Questions and answers on a nanobody for a nucleotidyltransferase domain protein

The target is a nucleotidyltransferase domain-containing protein from a Bacteroidota bacterium.

Target sequence: MISKNQIDRIKQILVKIEKPQMIYLFGSYAYGKPNESSDIDILVINDYNLPRRKRGLQARKELAKLRLPIDIIFYTPDEVNKYNDASLAFITSITQKGRKLYEQPTVE

Starting nanobody, numbered sequentially from its first residue: QVQLVESGGGSVQPGGSLRLSCVVSGYTYSVKWTGWFRQVPGKGLEWVSGIFTKSGPTYYADSVKGRFTISQDNAKNTVYLQMNSLKPEDTAMYYCAAVTINYYDGELEVYWGKGTQVTVSS

Predicted starting complex, target first:
């Protein structure tokens, strides 16, 4: 079972490397009772200019060192708020119903 | 692989109800989310509702909120869409879709059913 401290460490690594706009937790650790086989499901939102599969490679390398079962996906703000295909509807649902781990401070 | 089979469509009068089912089989443990979509011929695909696997939250398009309810029975690997207070504009082919995440590269994979027709007419 993954602890709250380990989730916070994942968040800290992502903030340092990706400097994201948002991080969401979803899946069992966000909604319910995780078990020993549960993945840690993470969505990172940032202004990526790369194809989806090439986003977050540095963060993936660092997180792999933790040897934790992490499912992590990297999307842009423009890709959330759309429902015109199933992938985007899924991502939008995470931003509406997931648990926010981090939000970049607004500079005014 | 994941396979999806919809059922429960049919013809009803305005104000009527139908319950759609989506039976999910194959590598069901990998499914993170299931959604309902609909399509009127000649129009684009419209998202209707979604549910996160393992008793996760539900979410609805504004056009169906309060009339439709998505639910799931995990023991049967089945997702339901209860449609109440049906209107002629709900007439469409209804599809369920399942989304998985590739563990190694984070790519999303989407699996679709073949659809079930809902017709609401006087």

Both the structures and the verdicts on binding here are computed: the verdicts rest on interface scores from predicted models, and nothing has been measured.

What happens to the starting design, the first current lead, when CDR2 changes from P to K at position 57? The variant is predicted to bind worse, so the lead stays. P57 rests against the target's Y31 and K97. K57 keeps Y31 but loses K97, and the binder's neighboring F52 loses its own contact with Y31. A likely reason is charge: a lysine is poorly suited to a spot beside the target's K97, also positive.

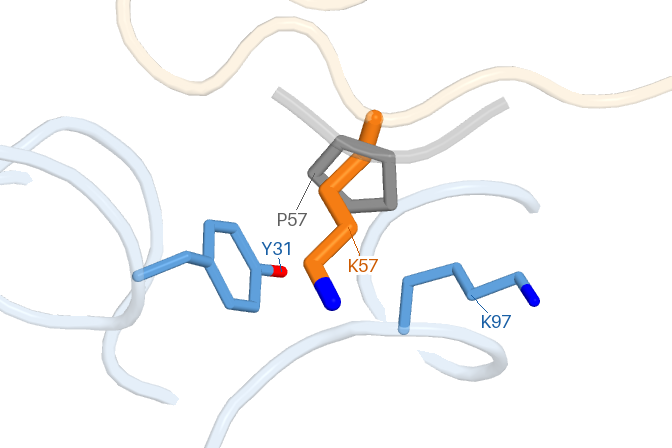
Close-up of P to K at position 57, with the old side chain in gray, the new one in orange and the target's Y31 and K97 in blue. Throughout, dashed lines are the polar contacts of just the one model drawn; some don't hold up in repeat predictions, and the text doesn't count them.

What if W becomes L at position 33 in CDR1, together with Y to V at position 103 in CDR3? This pair is predicted to impair binding severely, and it is dropped. W33 lies against the target's A89 and F90, while L33 reaches only F90. Y103 sits at the edge of L68, I70 and D71, and V103 is left near D71 alone. Leucine's smaller, non-aromatic side chain probably covers the helix less well, though the two changes cannot be separated.

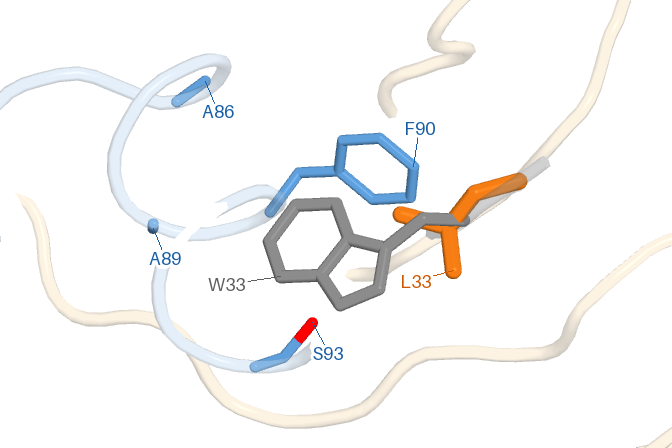
Close-up of W to L at position 33, with the target's A86, A89, F90 and S93.

How does the lead respond to F to M at position 52, in CDR2? It is predicted to bind better, and M52 is carried forward. The new side chain touches the same target residues as the old one: Y31, F90, S93 and I94. Nearby, the side chain of Y59 now hydrogen-bonds to the backbone of the target's S93, and the backbone of T58 to K97. Methionine is nonpolar like phenylalanine but more flexible, which may let it settle more easily here.

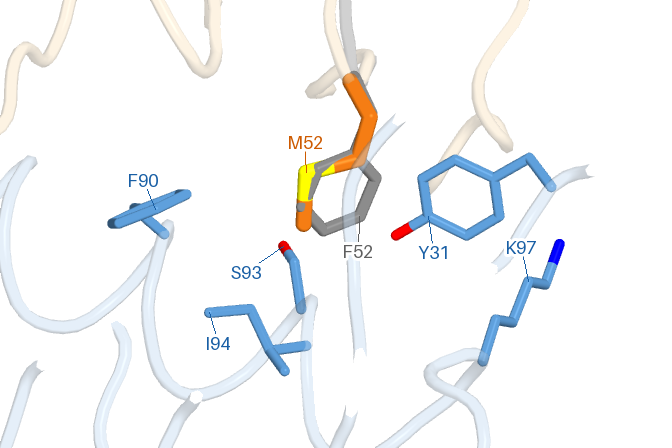
Close-up of F to M at position 52, with the target's Y31, F90, S93, I94 and K97.

Does S to Q at position 55, also in CDR2, matter? Binding is predicted to stay about the same, so the lead is kept as it was. Both S55 and Q55 sit at the margin, only just within reach of the target's K33. Swapping one uncharged polar residue for a longer one seems to make little difference where there is so little contact.

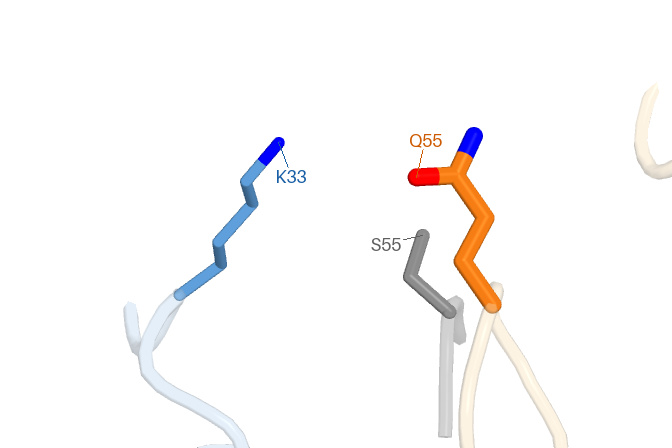
Close-up of S to Q at position 55, with the target's K33.

What follows from Y to G at position 29 in CDR1, combined with G to Y at position 106 in CDR3? The variant is predicted to bind far worse and is set aside. Residue 29 has no steady contact with the target before or after. Y106 does gain one, stacking against R60 and hydrogen-bonding to it, and the binder's E107 forms a salt bridge with R52. Yet W47 loses Y83, Y59 loses Q96, and the backbone of D105 loses its hydrogen bond to R60. The bulk of tyrosine in place of glycine may disturb the loop, but the pair hides each change's share.

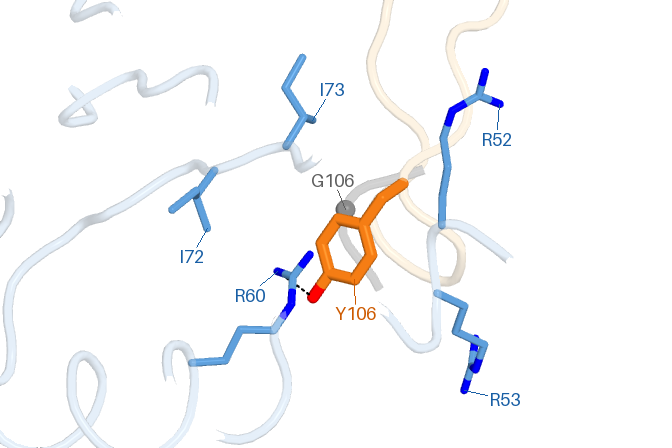
Close-up of G to Y at position 106, with the target's R52, R53, R60, I72 and I73.

And G to P at position 56 in CDR2, with L to R at position 108 in CDR3? Binding is predicted to be much worse, and the lead does not change. P56 gains contact with the target's Y31 and G32. L108 nestles among I73, S87, F90 and I91; R108 gives up I73, touches Y75 and Y83, and hydrogen-bonds to S87 and to the backbone of E79. Those new bonds evidently do not rescue the variant. Arginine's charge is probably a poor match for a largely nonpolar site, though P56 may contribute.

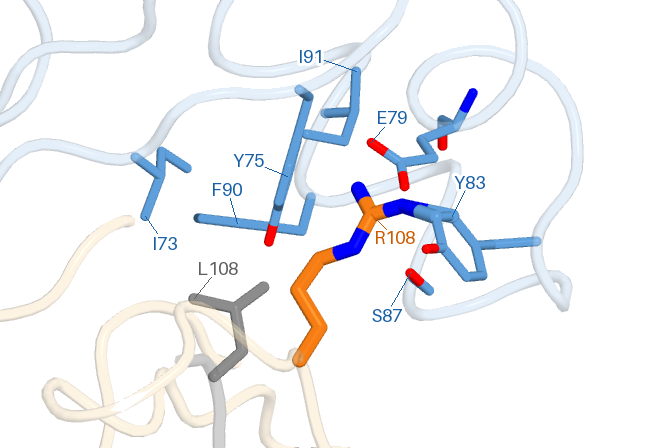
Close-up of L to R at position 108, with the target's I73, Y75, E79, Y83, S87, F90 and I91.

What if P becomes N at position 57 while G again becomes Y at position 106? This combination is also predicted to impair binding badly, and it is not kept. N57 holds on to the target's Y31 but loses K97, as K57 did. Y106 lies against R53 and R60, while W47 loses Y83 and M52 loses Y31. Size is again a plausible problem at position 106, though neither change has been tested alone on this lead.

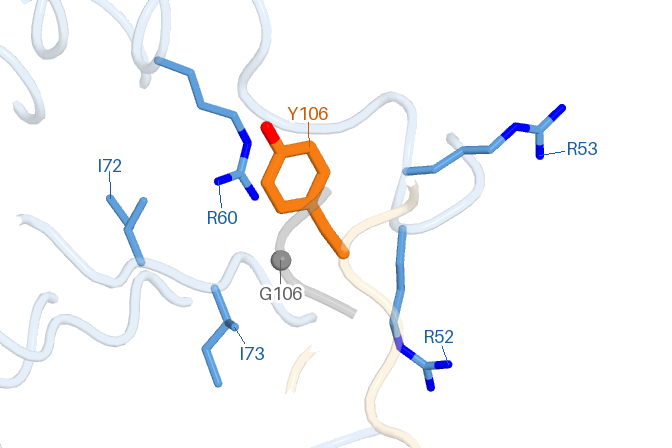
Close-up of G to Y at position 106, in the variant that also carries N57, with the target's R52, R53, R60, I72 and I73.

Can CDR2 take G to M at position 56 and T to E at position 58? The pair is predicted to bind worse, so the lead stands. M56 comes no closer to the target's Y31 than glycine does, and the backbone of residue 58 still hydrogen-bonds to K97. The visible losses are at neighbors: M52 leaves Y31 and Y59 leaves Q96. These contacts do not show which change is responsible.

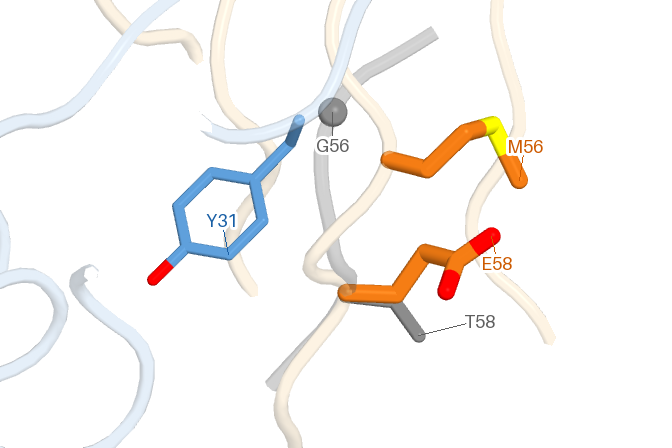
Close-up of G to M at position 56 and T to E at position 58, with the target's Y31.

What do W to V at position 33 and E to V at position 107 do together? They are predicted to make binding far worse, and neither is retained. W33 touches the target's A89 and F90 and hydrogen-bonds to S93; V33 keeps only F90. E107 uses its side chain to hydrogen-bond to the backbone of R53, which V107 cannot do. Valine is small and nonpolar, so losses at both sites make sense, but their shares are unknown.

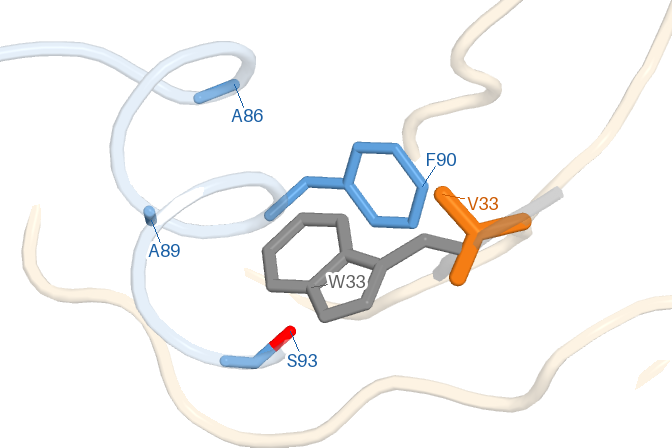
Close-up of W to V at position 33, with the target's A86, A89, F90 and S93.

What about two arginines in CDR3, Y to R at position 103 and E to R at position 107? This variant is predicted to improve binding and becomes the current lead. Y103 has no steady contact in the previous lead, whereas R103 forms salt bridges with the target's D39 and D71 and lies against P69. R107 loses the bond to R53 and sits near that residue's like charge. The likeliest gain is therefore the positive charge at 103 facing two aspartates, though the pair was not split.

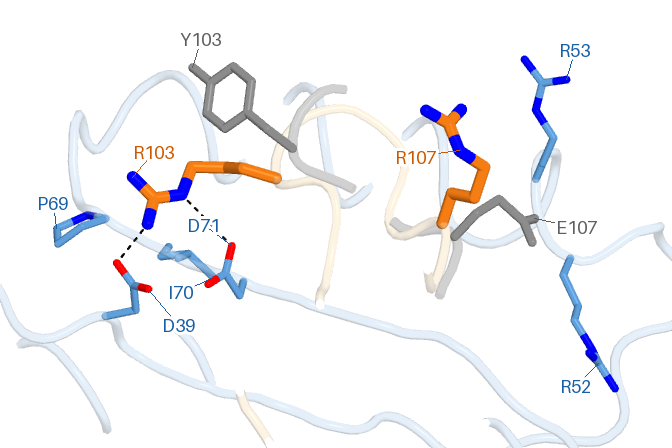
Close-up of Y to R at position 103 and E to R at position 107, with the target's D39, R52, R53, P69, I70 and D71.

What if S becomes V at position 55 and R becomes D at position 103? The prediction is worse binding, and R103 stays in the lead. V55 gains contact with the target's G27, S28 and Y31. D103, however, loses both salt bridges and the contact with P69, and its negative charge lies close to that of D71. Repulsion there is a natural explanation, although V55 changes at the same time.

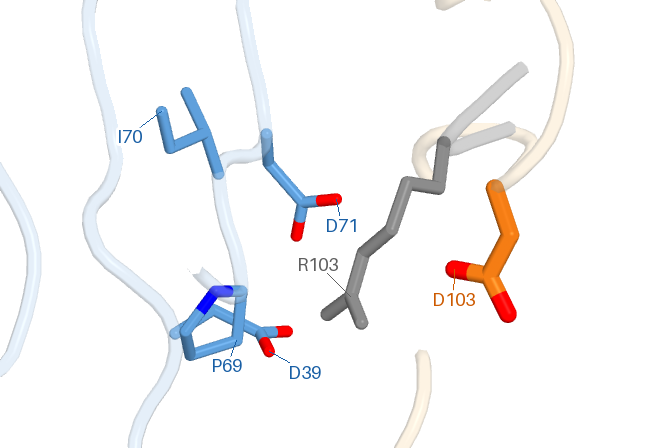
Close-up of R to D at position 103, with the target's D39, P69, I70 and D71.

How do T to L at position 58 and L to A at position 108 fare? They are predicted to bind worse, so the lead is unchanged. L58 keeps the backbone hydrogen bond to the target's K97. A108 retains only F90, where L108 also reaches Y75, S87 and I91. Alanine is probably too small to fill this site, but L58 cannot be ruled out as a contributor.

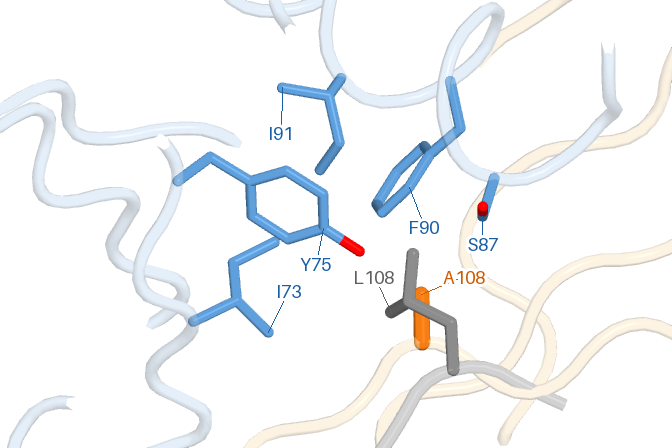
Close-up of L to A at position 108, with the target's I73, Y75, S87, F90 and I91.

What comes of T to V at position 34 in CDR1 with D to T at position 105 in CDR3? Binding is predicted to improve, and both changes enter the current lead. Residue 34 has no steady contact with the target either way, and the backbone of residue 105 hydrogen-bonds to R60 in both versions. L108 gains I73, and R107 no longer crowds R53. These shifts are modest, and the contacts do not really explain the gain.

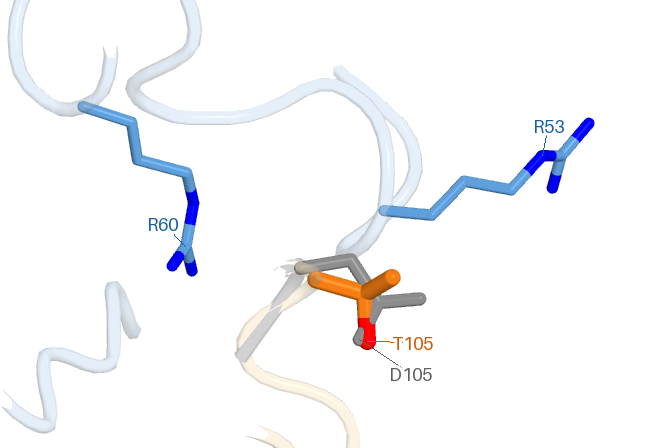
Close-up of D to T at position 105, with the target's R53 and R60.

Would I to R at position 101, in the middle of CDR3, add to the charge pairing? The variant is predicted to bind worse, and I101 remains. R101 does form a salt bridge with the target's D71 and a hydrogen bond to the backbone of I72, but it gives up F26 and F90. Meanwhile R103 loses its own salt bridge with D71. Trading nonpolar contact for a charge that an existing arginine already pairs with appears to be a poor exchange.

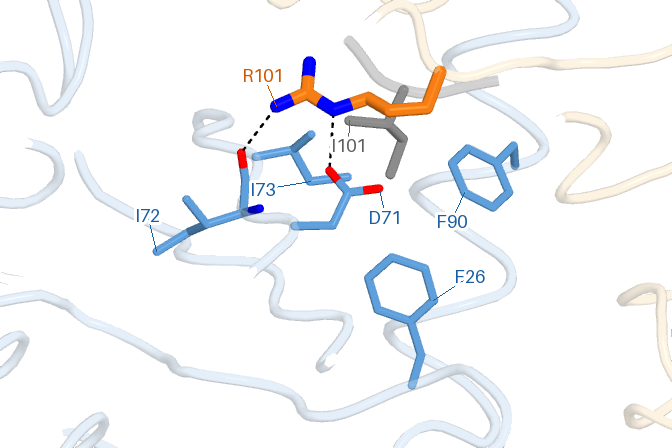
Close-up of I to R at position 101, with the target's F26, D71, I72, I73 and F90.

Is the hydroxyl needed at position 59 in CDR2, or will Y to F do? Binding is predicted to be about the same, and the lead keeps its tyrosine. F59 loses the side-chain hydrogen bond to the backbone of the target's S93 but still rests against S93 and K97. The aromatic ring they share probably supplies most of what counts here.

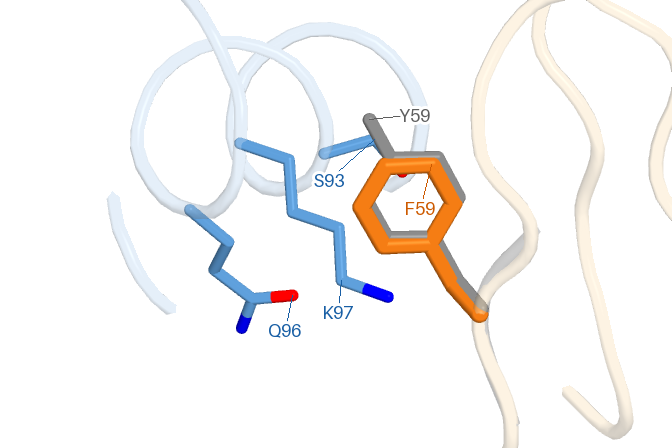
Close-up of Y to F at position 59, with the target's S93, Q96 and K97.

What if that same Y to F at position 59 is joined by L to Y at position 108? Now binding is predicted to be far worse, and the lead is retained. Since F59 alone makes little difference, the drop points to Y108. It hydrogen-bonds to the target's R52, Y75 and S87, but loses L108's contacts with I73, F90 and I91. A larger, more polar side chain seems ill suited to this nonpolar patch.

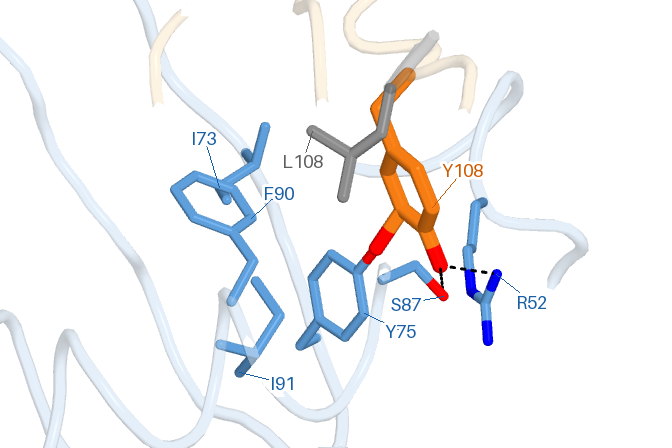
Close-up of L to Y at position 108, with the target's R52, I73, Y75, S87, F90 and I91.

What do M to L at position 52 and R to Y at position 103 do? They are predicted to impair binding greatly, and the lead stands. L52 keeps the target's F90, S93 and I94 but loses Y31. Y103 still lies against P69 and I70, yet has no salt bridge to D39 or D71. Losing the positive charge beside those aspartates is a likely part of the cost, with L52's share unresolved.

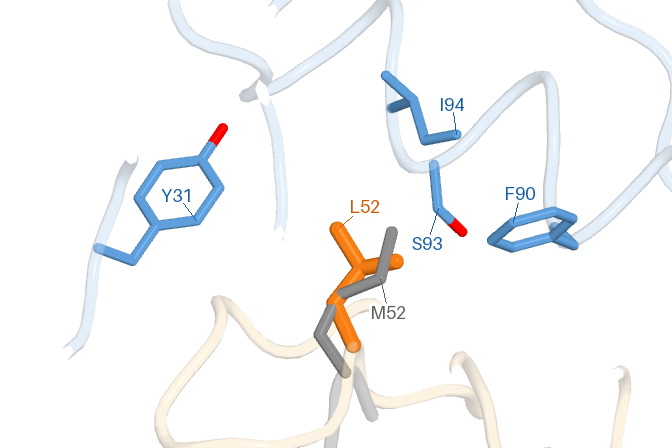
Close-up of M to L at position 52, with the target's Y31, F90, S93 and I94.

Which design is best overall? It is the lead that carries M52, R103, R107, V34 and T105, predicted to bind far better than the starting design, with a confidently modelled interface.

Final nanobody: QVQLVESGGGSVQPGGSLRLSCVVSGYTYSVKWVGWFRQVPGKGLEWVSGIMTKSGPTYYADSVKGRFTISQDNAKNTVYLQMNSLKPEDTAMYYCAAVTINRYTGRLEVYWGKGTQVTVSS

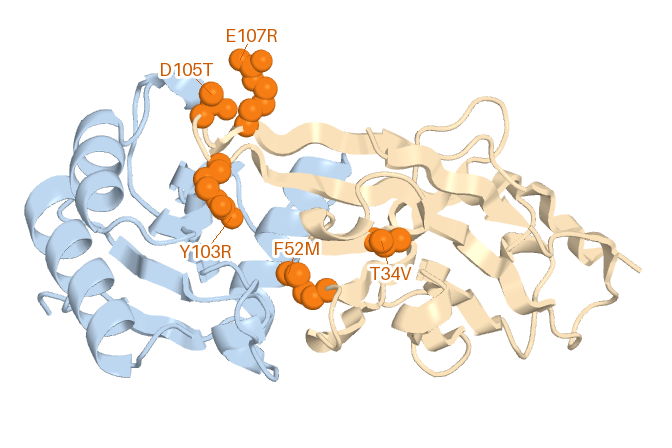
The whole final complex, with the target in pale blue, the binder in pale orange and the side chains that differ from the start as orange spheres.

What, then, does this target want from a binder? The predictions favor nonpolar side chains against the surface around F90: methionine at 52, isoleucine at 101 and leucine at 108, where arginine, alanine and tyrosine all accompany worse results. They favor tryptophan at 33, since leucine and valine both coincide with large losses, though always alongside a second change. Near D39 and D71 they favor a positive charge, with arginine at 103 and K32, never varied, pairing with the same aspartates. Beside K97, proline at 57 does better than lysine, and an aromatic ring suits 59, with or without its hydroxyl.

What is best avoided? The predictions speak against a negative charge at 103, a second arginine at 101 and, less certainly, tyrosine in place of G106, which appears only in pairs. Position 55 tolerates glutamine. The individual worth of V34, T105 and R107 remains open, because each arrived with a partner. A new contact is not a gain in itself: several variants add hydrogen bonds or salt bridges and are still predicted to bind worse.